# Designing a minibinder against a DUF2247 family protein

The target is a DUF2247 family protein from Megasphaera.

Target sequence: MDGLIHILEKEAIPVSWGSIFIGYQLKIIDKKEVSEYAEMYLGRHENCDYLISELVFDDSDCEDILRKIIKKRLNKVPEKNNDLWDFEKRKWRFGLLVQVKNEKLEVDDLLHRIATIYVRFDYPSDMENFIYYLPPTDGYNPGAHTQDENYKRLLELFNSFLEKELINFKKILII

Starting binder sequence: MSEAKWLLKQLEKAKDELPKAYLKKVFPKIVEIFEEEVEENEEITPEMIETEKRADKMYDFLYNN

Computed backbone of the complex, before any changes:
């Protein structure tokens, strides 16, 4: 199973130190994933901040080091309910949804995993139309269709959502 | 199958994975759909009776603890 940072980069979605900090704060990526990003970053950049090299080591204080890196790069530490936080949270949500899609699950298992992500991200309204237990808002009557037809419709809505998200992220310049 | 019955079946699958506070936001929407179905029909059908039993069971799960 591909890691979330790899999935985002494969889709050409920028992963910055802001992305890493917020993904760690949300507990979506762990210390090992942060260390792997730091190693990759050091391989791509010369004369990096000493703080970045500290993240490679197993005994580092990941939280403290990330805060210092972010403060230096952004001149402040991102807080909940600001635009950067919400943007990066949405990026990690996309990564998780693509990760689950790539697992090639049976339809009902995939829809359950999507609904778990919906809960994990605090019930975002833009996911509601493909959550299997929510009433449709477009006049579609699931009672008039087979379960296979209903699930296929939900998957089509989900795939359309991912396409829209990808387009939105590709419009953003790397910071 | 009626829309309300199908939706109740889906909510039943999810009920142990969701906080009751959230279920209390979703369940009334399905009840509203069921009430509209009942109003649109001249007679009570066996499917309506089953749907009402499912709704009552969900209601007890959500409100009677």
């Amino acid at each position: 199973m591909d890691g979330l940072i790899h999935i985002l980069e494969k889709e050409a979605i920028p992963v910055s130190w802001g992305s890493i900090f917020i993904g760690y704060q949300l507990k979506i990526i762990d210390k090992k994933e942060v260390s792997e990003y730091a190693e990759m970053y050091l391989g791509r950049h010369e004369n990096c901040d000493y703080l970045i090299s500290e993240l490679v080591f197993d005994d580092s204080d990941c939280e403290d080091i990330l805060r210092k890196i972010i403060k230096k790069r952004l001149n402040k530490v991102p807080e909940k309910n600001n635009d950067l936080w919400d943007f990066e949270k949405r990026k990690w949500r996309f990564g998780l949804l693509v990760q689950v899609k790539n697992e090639k699950l049976e339809v009902d298992d995939l829809l359950h995993r999507i609904a778990t992500i919906y809960v994990r991200f605090d019930y975002p309204s833009d996911m509601e139309n493909f959550i299997y237990y929510l009433p449709p808002t477009d006049g579609y009557n699931p009672g008039a269709h087979t379960q296979d037809e209903n699930y296929k419709r939900l998957l089509e809505l989900f795939n359309s959502f991912l396409e829209k998200e990808l387009i939105n992220f590709k419009k953003i310049l790397i910071i | 199958m009626s829309e309300a019955k199908w939706l109740l079946k889906q909510l039943e699958k999810a009920k142990d994975e969701l906080p009751k506070a959230y279920l209390k936001k979703v369940f009334p929407k399905i009840v509203e759909i069921f009430e509209e179905e009942v109003e649109e029909n001249e007679e009570i059908t066996p499917e309506m009776i089953e749907t009402e039993k499912r709704a009552d069971k969900m209601y007890d799960f959500l409100y009677n603890n």

All structures and outcomes here are computed predictions, and none has been tested in the lab.

1. The first mutant has serine in place of Glu3 and leucine in place of Glu17, both in the binder's first helix. Predicted binding is essentially unchanged. Ser3 keeps the glutamate's contact with target Pro142 and adds hydrogen bonds to Asn141 and the backbone of Gly143. Leu17 rests against target His112, which the glutamate only grazed. The extra contacts bring no net benefit, so the starting sequence remains the working design.

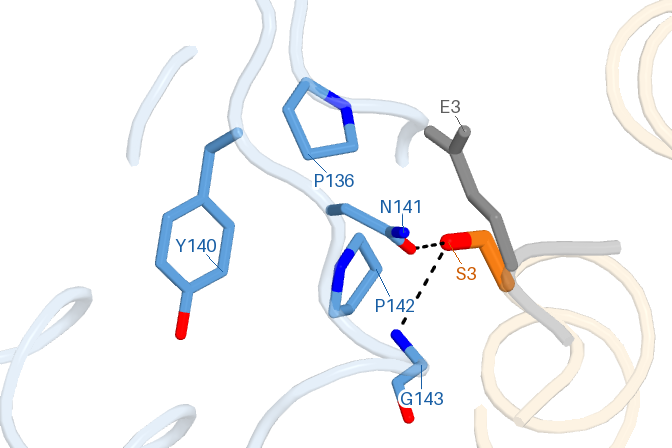
Serine (orange) in place of binder Glu3 (gray), with target residues including Asn141, Pro142 and Gly143 in blue. In every panel, a dashed line is a polar contact in that particular model; the text counts only contacts that most of the models share.

2. Next come aspartate in place of Glu17 and, in the second helix, glutamate in place of Ala21. The pair is predicted to stabilize the complex. The shorter Asp17 gives up faint contacts with target His112 and Tyr132, while position 21 has no lasting contact before or after. The contacts do not explain the gain, and neither replacement can take the credit alone. Both enter the working design.

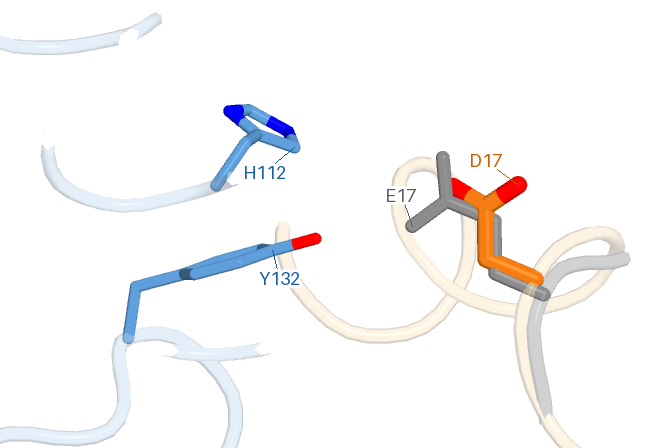
Aspartate in place of binder Glu17, with target His112 and Tyr132.

3. Serine in place of Pro28, in the second helix, is expected to enhance affinity. Neither residue engages the target, but elsewhere binder Gln10 gains a hydrogen bond to target Tyr151, and binder Val26 settles against target Tyr133. Proline lacks the backbone NH that a helix uses for hydrogen bonding, so removing it may let this helix sit more favorably. Ser28 is carried forward.

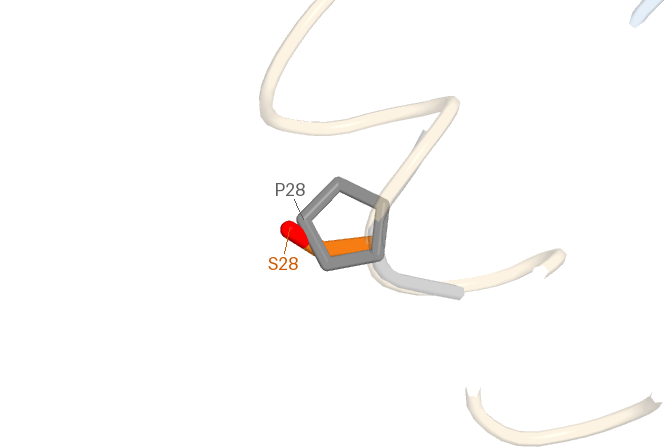
Serine in place of binder Pro28, with no target residue near enough to show.

4. With isoleucine in place of Tyr22 in the second helix and glutamate in place of Pro46 in the third, predicted binding is reduced. Tyr22 lies against target Tyr118, Tyr123 and Tyr133 and hydrogen-bonds to Tyr118. Isoleucine, with neither ring nor hydroxyl, reaches only Tyr123. Position 46 stays clear of the target, so the lost tyrosine is the likelier cause, though it is not tested alone. Neither replacement is kept.

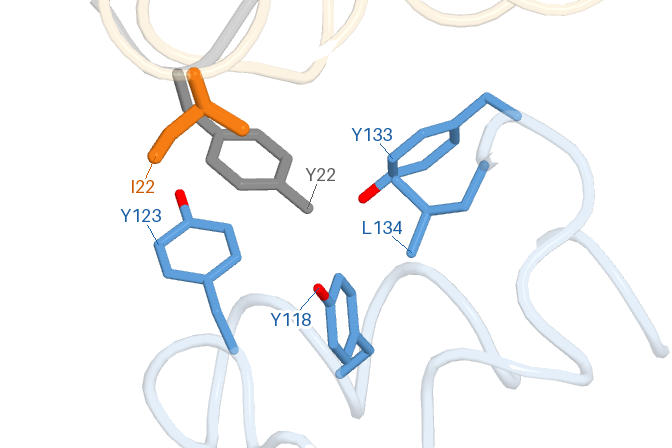
Isoleucine in place of binder Tyr22, with target Tyr118, Tyr123, Tyr133 and Leu134.

5. This mutant combines methionine in place of Gln10, lysine in place of Asp17 and alanine in place of Ile33. Together they are expected to hurt. Met10 still lies against target Tyr132 and Tyr133 but loses the amide's hydrogen bond to Tyr151. Asp17 hydrogen-bonds to target His112 in the current working design, whereas lysine merely leans on it. In the second helix, Ala33 falls short of target Pro135, which isoleucine touched. Any of these losses could matter, and the mutant is dropped.

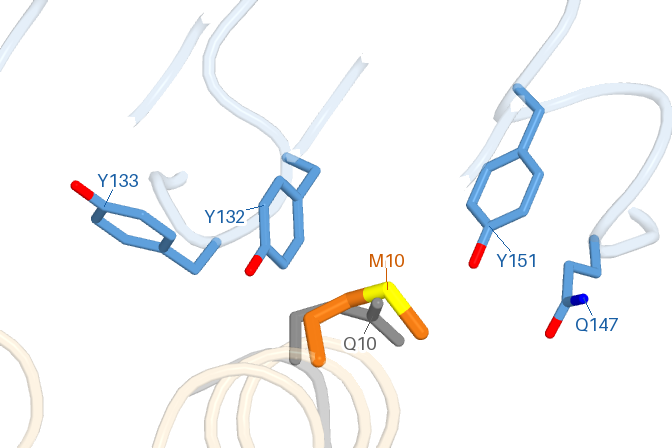
Methionine in place of binder Gln10, with target Tyr132, Tyr133, Gln147 and Tyr151.

6. Isoleucine in place of Glu3 and methionine in place of Val26 are predicted to destabilize the complex greatly. Position 3 shifts its contact from target Pro142 to Asn141. In the second helix, compact Val26 fits against target Tyr133 and Leu134, while the longer methionine only brushes Leu134. Binder Gln10 also loses its bond to target Tyr151, and binder Tyr22 its packing against target Tyr118, which suggests a disturbance across the interface. The working design stays as it is.

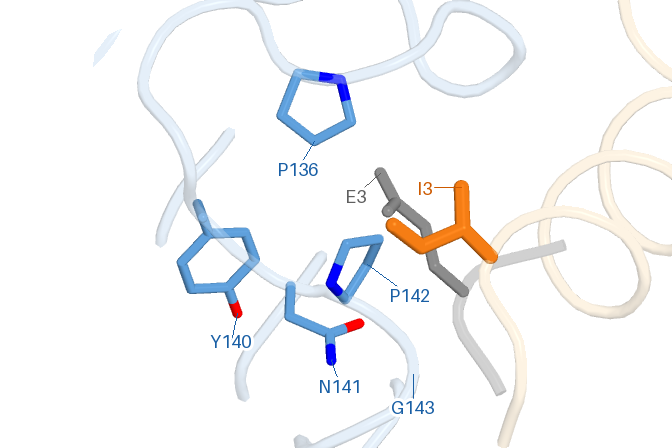
Isoleucine in place of binder Glu3, with target residues including Asn141 and Pro142.

7. Glutamate in place of Lys53, in the third helix, leaves predicted binding about the same. Neither side chain has a sustained contact with the target, which probably explains why even a charge reversal makes so little difference. The working design keeps its lysine.

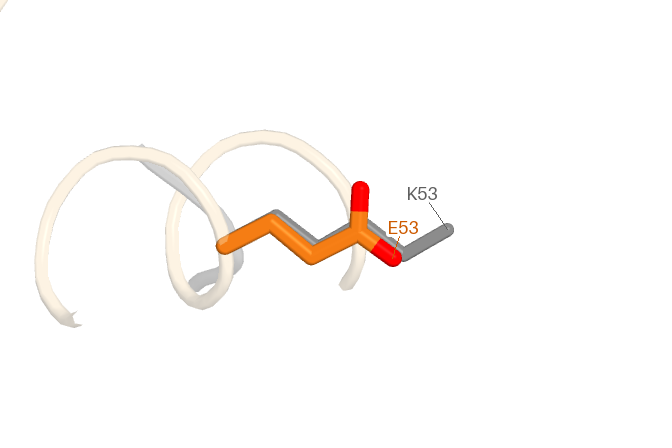
Glutamate in place of binder Lys53, with no target residue near enough to show.

8. Arginine in place of Lys29, in the second helix, is expected to neither help nor hurt. Lysine skims target Pro135, and arginine skims both Leu134 and Pro135. These nonpolar side chains offer no obvious partner for a positive charge, so trading one long basic residue for another plausibly changes little. The replacement is not adopted.

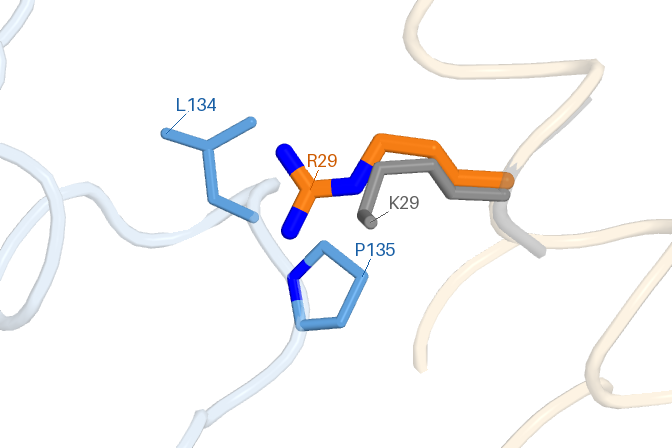
Arginine in place of binder Lys29, with target Leu134 and Pro135.

9. Here the binder has threonine in place of Asp17, isoleucine in place of Val26 and valine in place of Ile33. Predicted binding is sharply reduced. Thr17 touches target His112 without the aspartate's hydrogen bond, and the shorter Val33 loses hold of target Pro135. Ile26 keeps valine's partners, target Tyr133 and Leu134, yet binder Gln10 and Tyr22 suffer the same losses as in the Met26 mutant. A larger residue at 26 may push the binder out of position, although neither mutant isolates that effect. All three replacements are discarded.

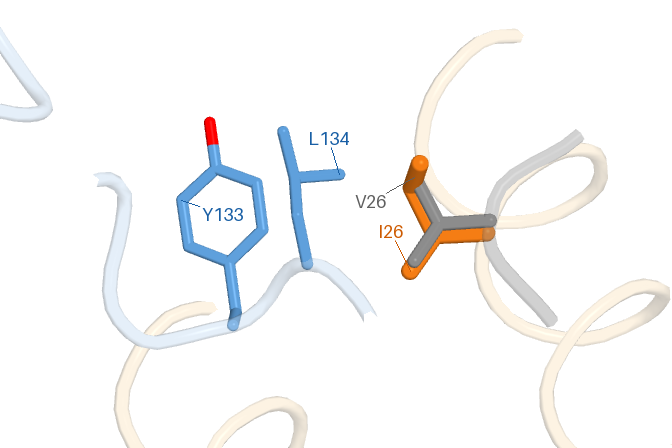
Isoleucine in place of binder Val26, with target Tyr133 and Leu134.

10. Tyrosine in place of Glu3 is expected to reduce affinity substantially. The ring keeps the contact with target Pro142, adds Pro136 and Asn141, and hydrogen-bonds through its hydroxyl to the backbone of Pro136. Farther along the helix, however, binder Gln10 loses its bond to target Tyr151. One reading is that accommodating the ring shifts the first helix, gaining local contacts at the cost of a more useful one. Glu3 stays.

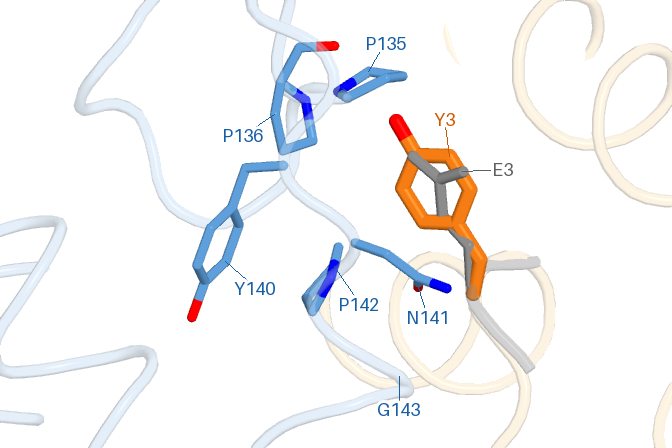
Tyrosine in place of binder Glu3, with target residues including Pro136, Asn141 and Pro142.

11. Each helix now takes a replacement: leucine in place of Lys13, alanine in place of Leu23 and glutamate in place of Lys53. Predicted binding is improved. Leu13 gives up lysine's hydrogen bond to target Tyr151 and only lightly touches His112, Tyr132 and Tyr151. Positions 23 and 53 remain off the interface. Binder Pro19 gains a contact with target Val119, while binder Leu11 leaves target Tyr133 and binder Asp17 loses its bond to target His112. Glu53 was neutral alone, which points toward Leu13 or Ala23, but the contacts offer no clear explanation. All three join the working design.

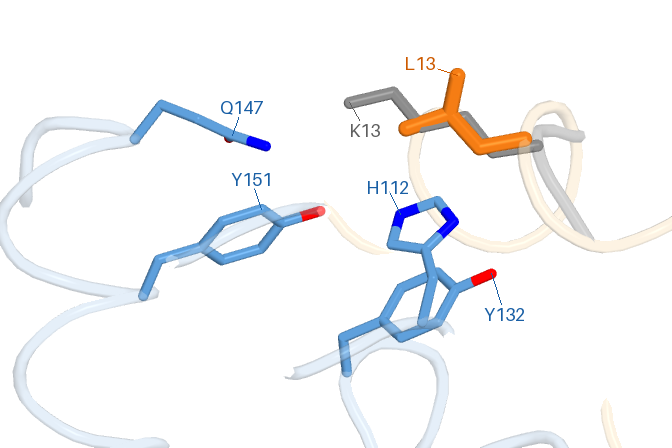
Leucine in place of binder Lys13, with target His112, Tyr132, Gln147 and Tyr151.

12. A mutant with isoleucine in place of Trp6 and leucine in place of Tyr22 is predicted to destabilize the complex severely. In the working design, Trp6 on the first helix spreads over target Pro142, Gln147, Asn150 and Tyr151 and hydrogen-bonds to Gln147, while Tyr22 sits among the target's tyrosines. The mutant cannot be placed reliably on the target, so its contacts are unknown. Smaller aliphatic side chains probably cannot stand in for both rings at once, and the aromatics are retained.

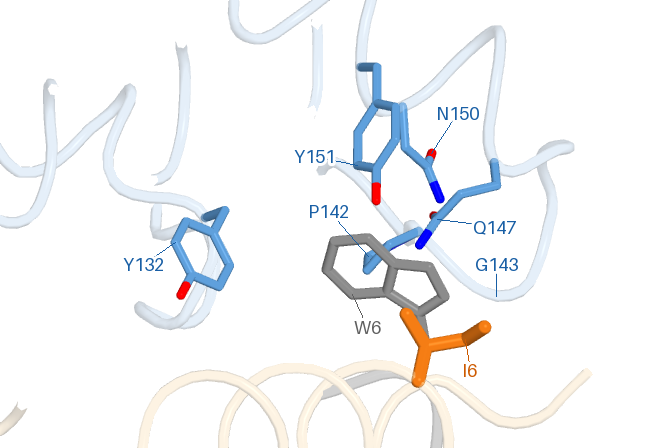
Isoleucine in place of binder Trp6, with target residues including Pro142, Gln147, Asn150 and Tyr151.

13. Glutamine in place of Glu3, together with phenylalanine in place of Leu18 in the loop after the first helix, is expected to hurt badly. Gln3 touches target Pro142 as glutamate did. Phe18 keeps leucine's contact with target Tyr133 and extends to Val119, which binder Pro19 no longer touches. The ring may crowd the loop, or the lost charge at position 3 may matter, though an earlier mutant tolerated uncharged serine there. Neither replacement is carried forward.

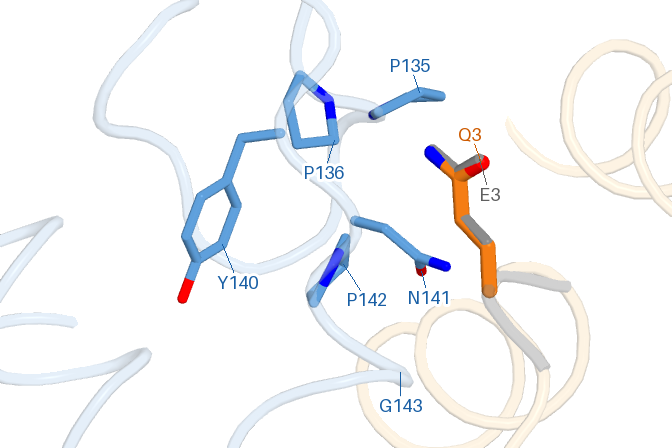
Glutamine in place of binder Glu3, with target residues including Pro136, Asn141 and Pro142.

14. With isoleucine in place of Lys29, predicted binding is effectively unchanged. Isoleucine sits against target Pro135, which lysine only grazed. A nonpolar side chain suits a proline ring, but binder Leu7 and Ile33 already contact this one, so there may be little left to gain. The working design keeps Lys29.

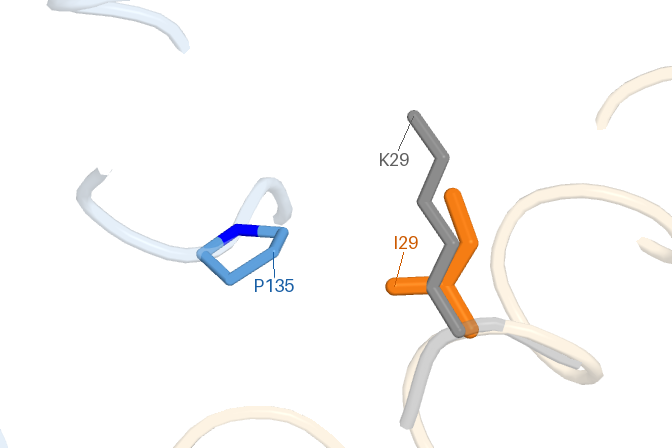
Isoleucine in place of binder Lys29, with target Pro135.

15. Aspartate in place of Gln10 is expected to reduce affinity by a wide margin. It still lies against target Tyr132 and Tyr133, but the hydrogen bonds that glutamine now makes to Gln147 and Tyr151 disappear, as does the bond from binder Trp6 to Gln147. Aspartate is shorter and charged, and it lacks the amide's hydrogen bond donor. As a lone replacement, it is good evidence that this polar network matters. Gln10 is retained.

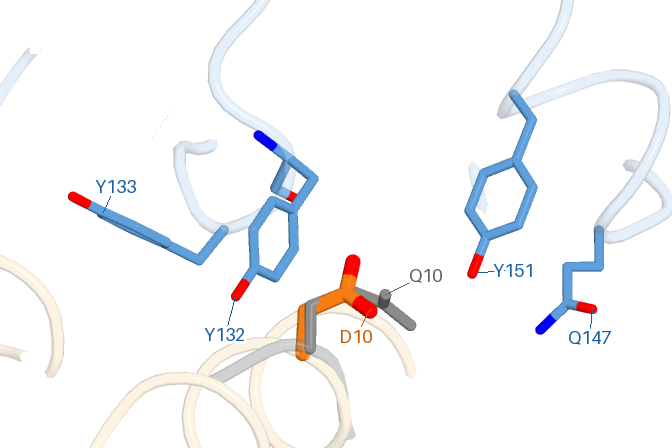
Aspartate in place of binder Gln10, with target Tyr132, Tyr133, Gln147 and Tyr151.

16. Valine in place of Ala14, in the first helix, is predicted to leave the complex about as stable as before. Both side chains rest on target Tyr132 and Tyr133. With valine, binder Asp17 regains its bond to target His112, and binder Tyr22 leaves target Tyr118 to hydrogen-bond with Tyr133. The interface seems to absorb the added bulk by exchanging contacts. Ala14 stays.

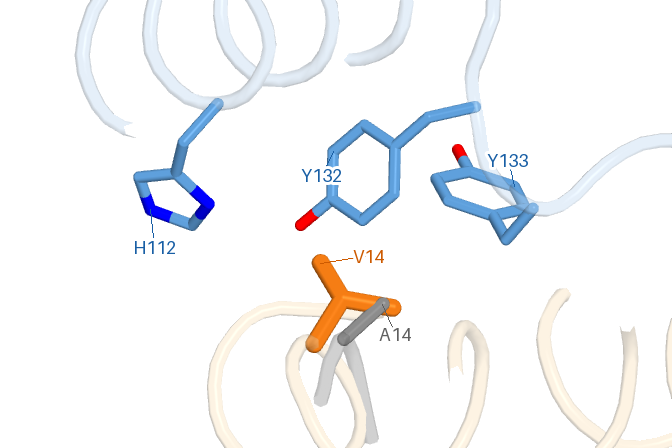
Valine in place of binder Ala14, with target His112, Tyr132 and Tyr133.

The best design overall is mutant 11, which differs from the start by Leu13, Asp17, Ala23, Ser28 and Glu53. Its predicted binding is greatly improved over the starting binder's, and its interface is modelled with confidence.

Final binder sequence: MSEAKWLLKQLELAKDDLPKEYAKKVFSKIVEIFEEEVEENEEITPEMIETEERADKMYDFLYNN

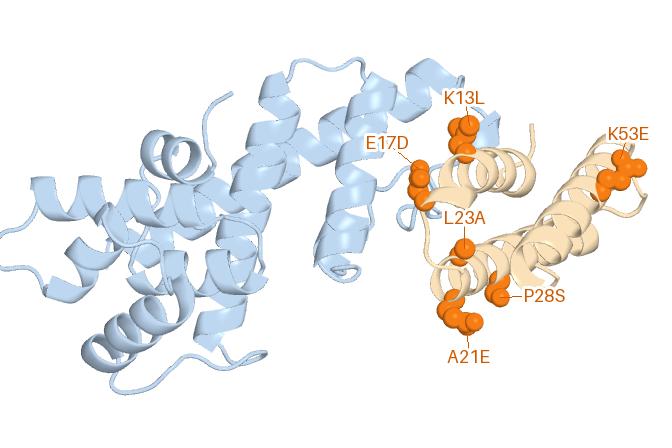
The final complex, with the target in pale blue, the binder in pale orange and the side chains that differ from the start as orange spheres.

Against this target, the predictions favor a binder with aromatic anchors and a well-placed amide. Position 6 wants a broad ring such as tryptophan over target Pro142, Gln147, Asn150 and Tyr151. Position 22 wants tyrosine among target Tyr118, Tyr123 and Tyr133, although both anchors were replaced only in combination with other changes. Position 10 wants the reach and hydrogen bonding of glutamine: every mutant seen to lose its bond to target Tyr151 has reduced predicted binding.

Around these, the predictions favor nonpolar side chains of modest size along the target loop from Tyr132 to Pro135. The binder supplies Leu7, alanine or valine at 14, Leu18, Val26 and Ile33, with Pro19 meeting target Val119 nearby. Away from the interface, serine is preferred to proline at binder position 28, while the replacements tried singly at 29 and 53 matter little.

The changes to avoid are tyrosine at binder position 3 and aspartate at 10 and, less certainly, larger residues at 18 or 26 and smaller ones at 33. New contacts alone are a poor guide here, since the predicted gains come from mutants that leave the central binding residues intact and alter their surroundings.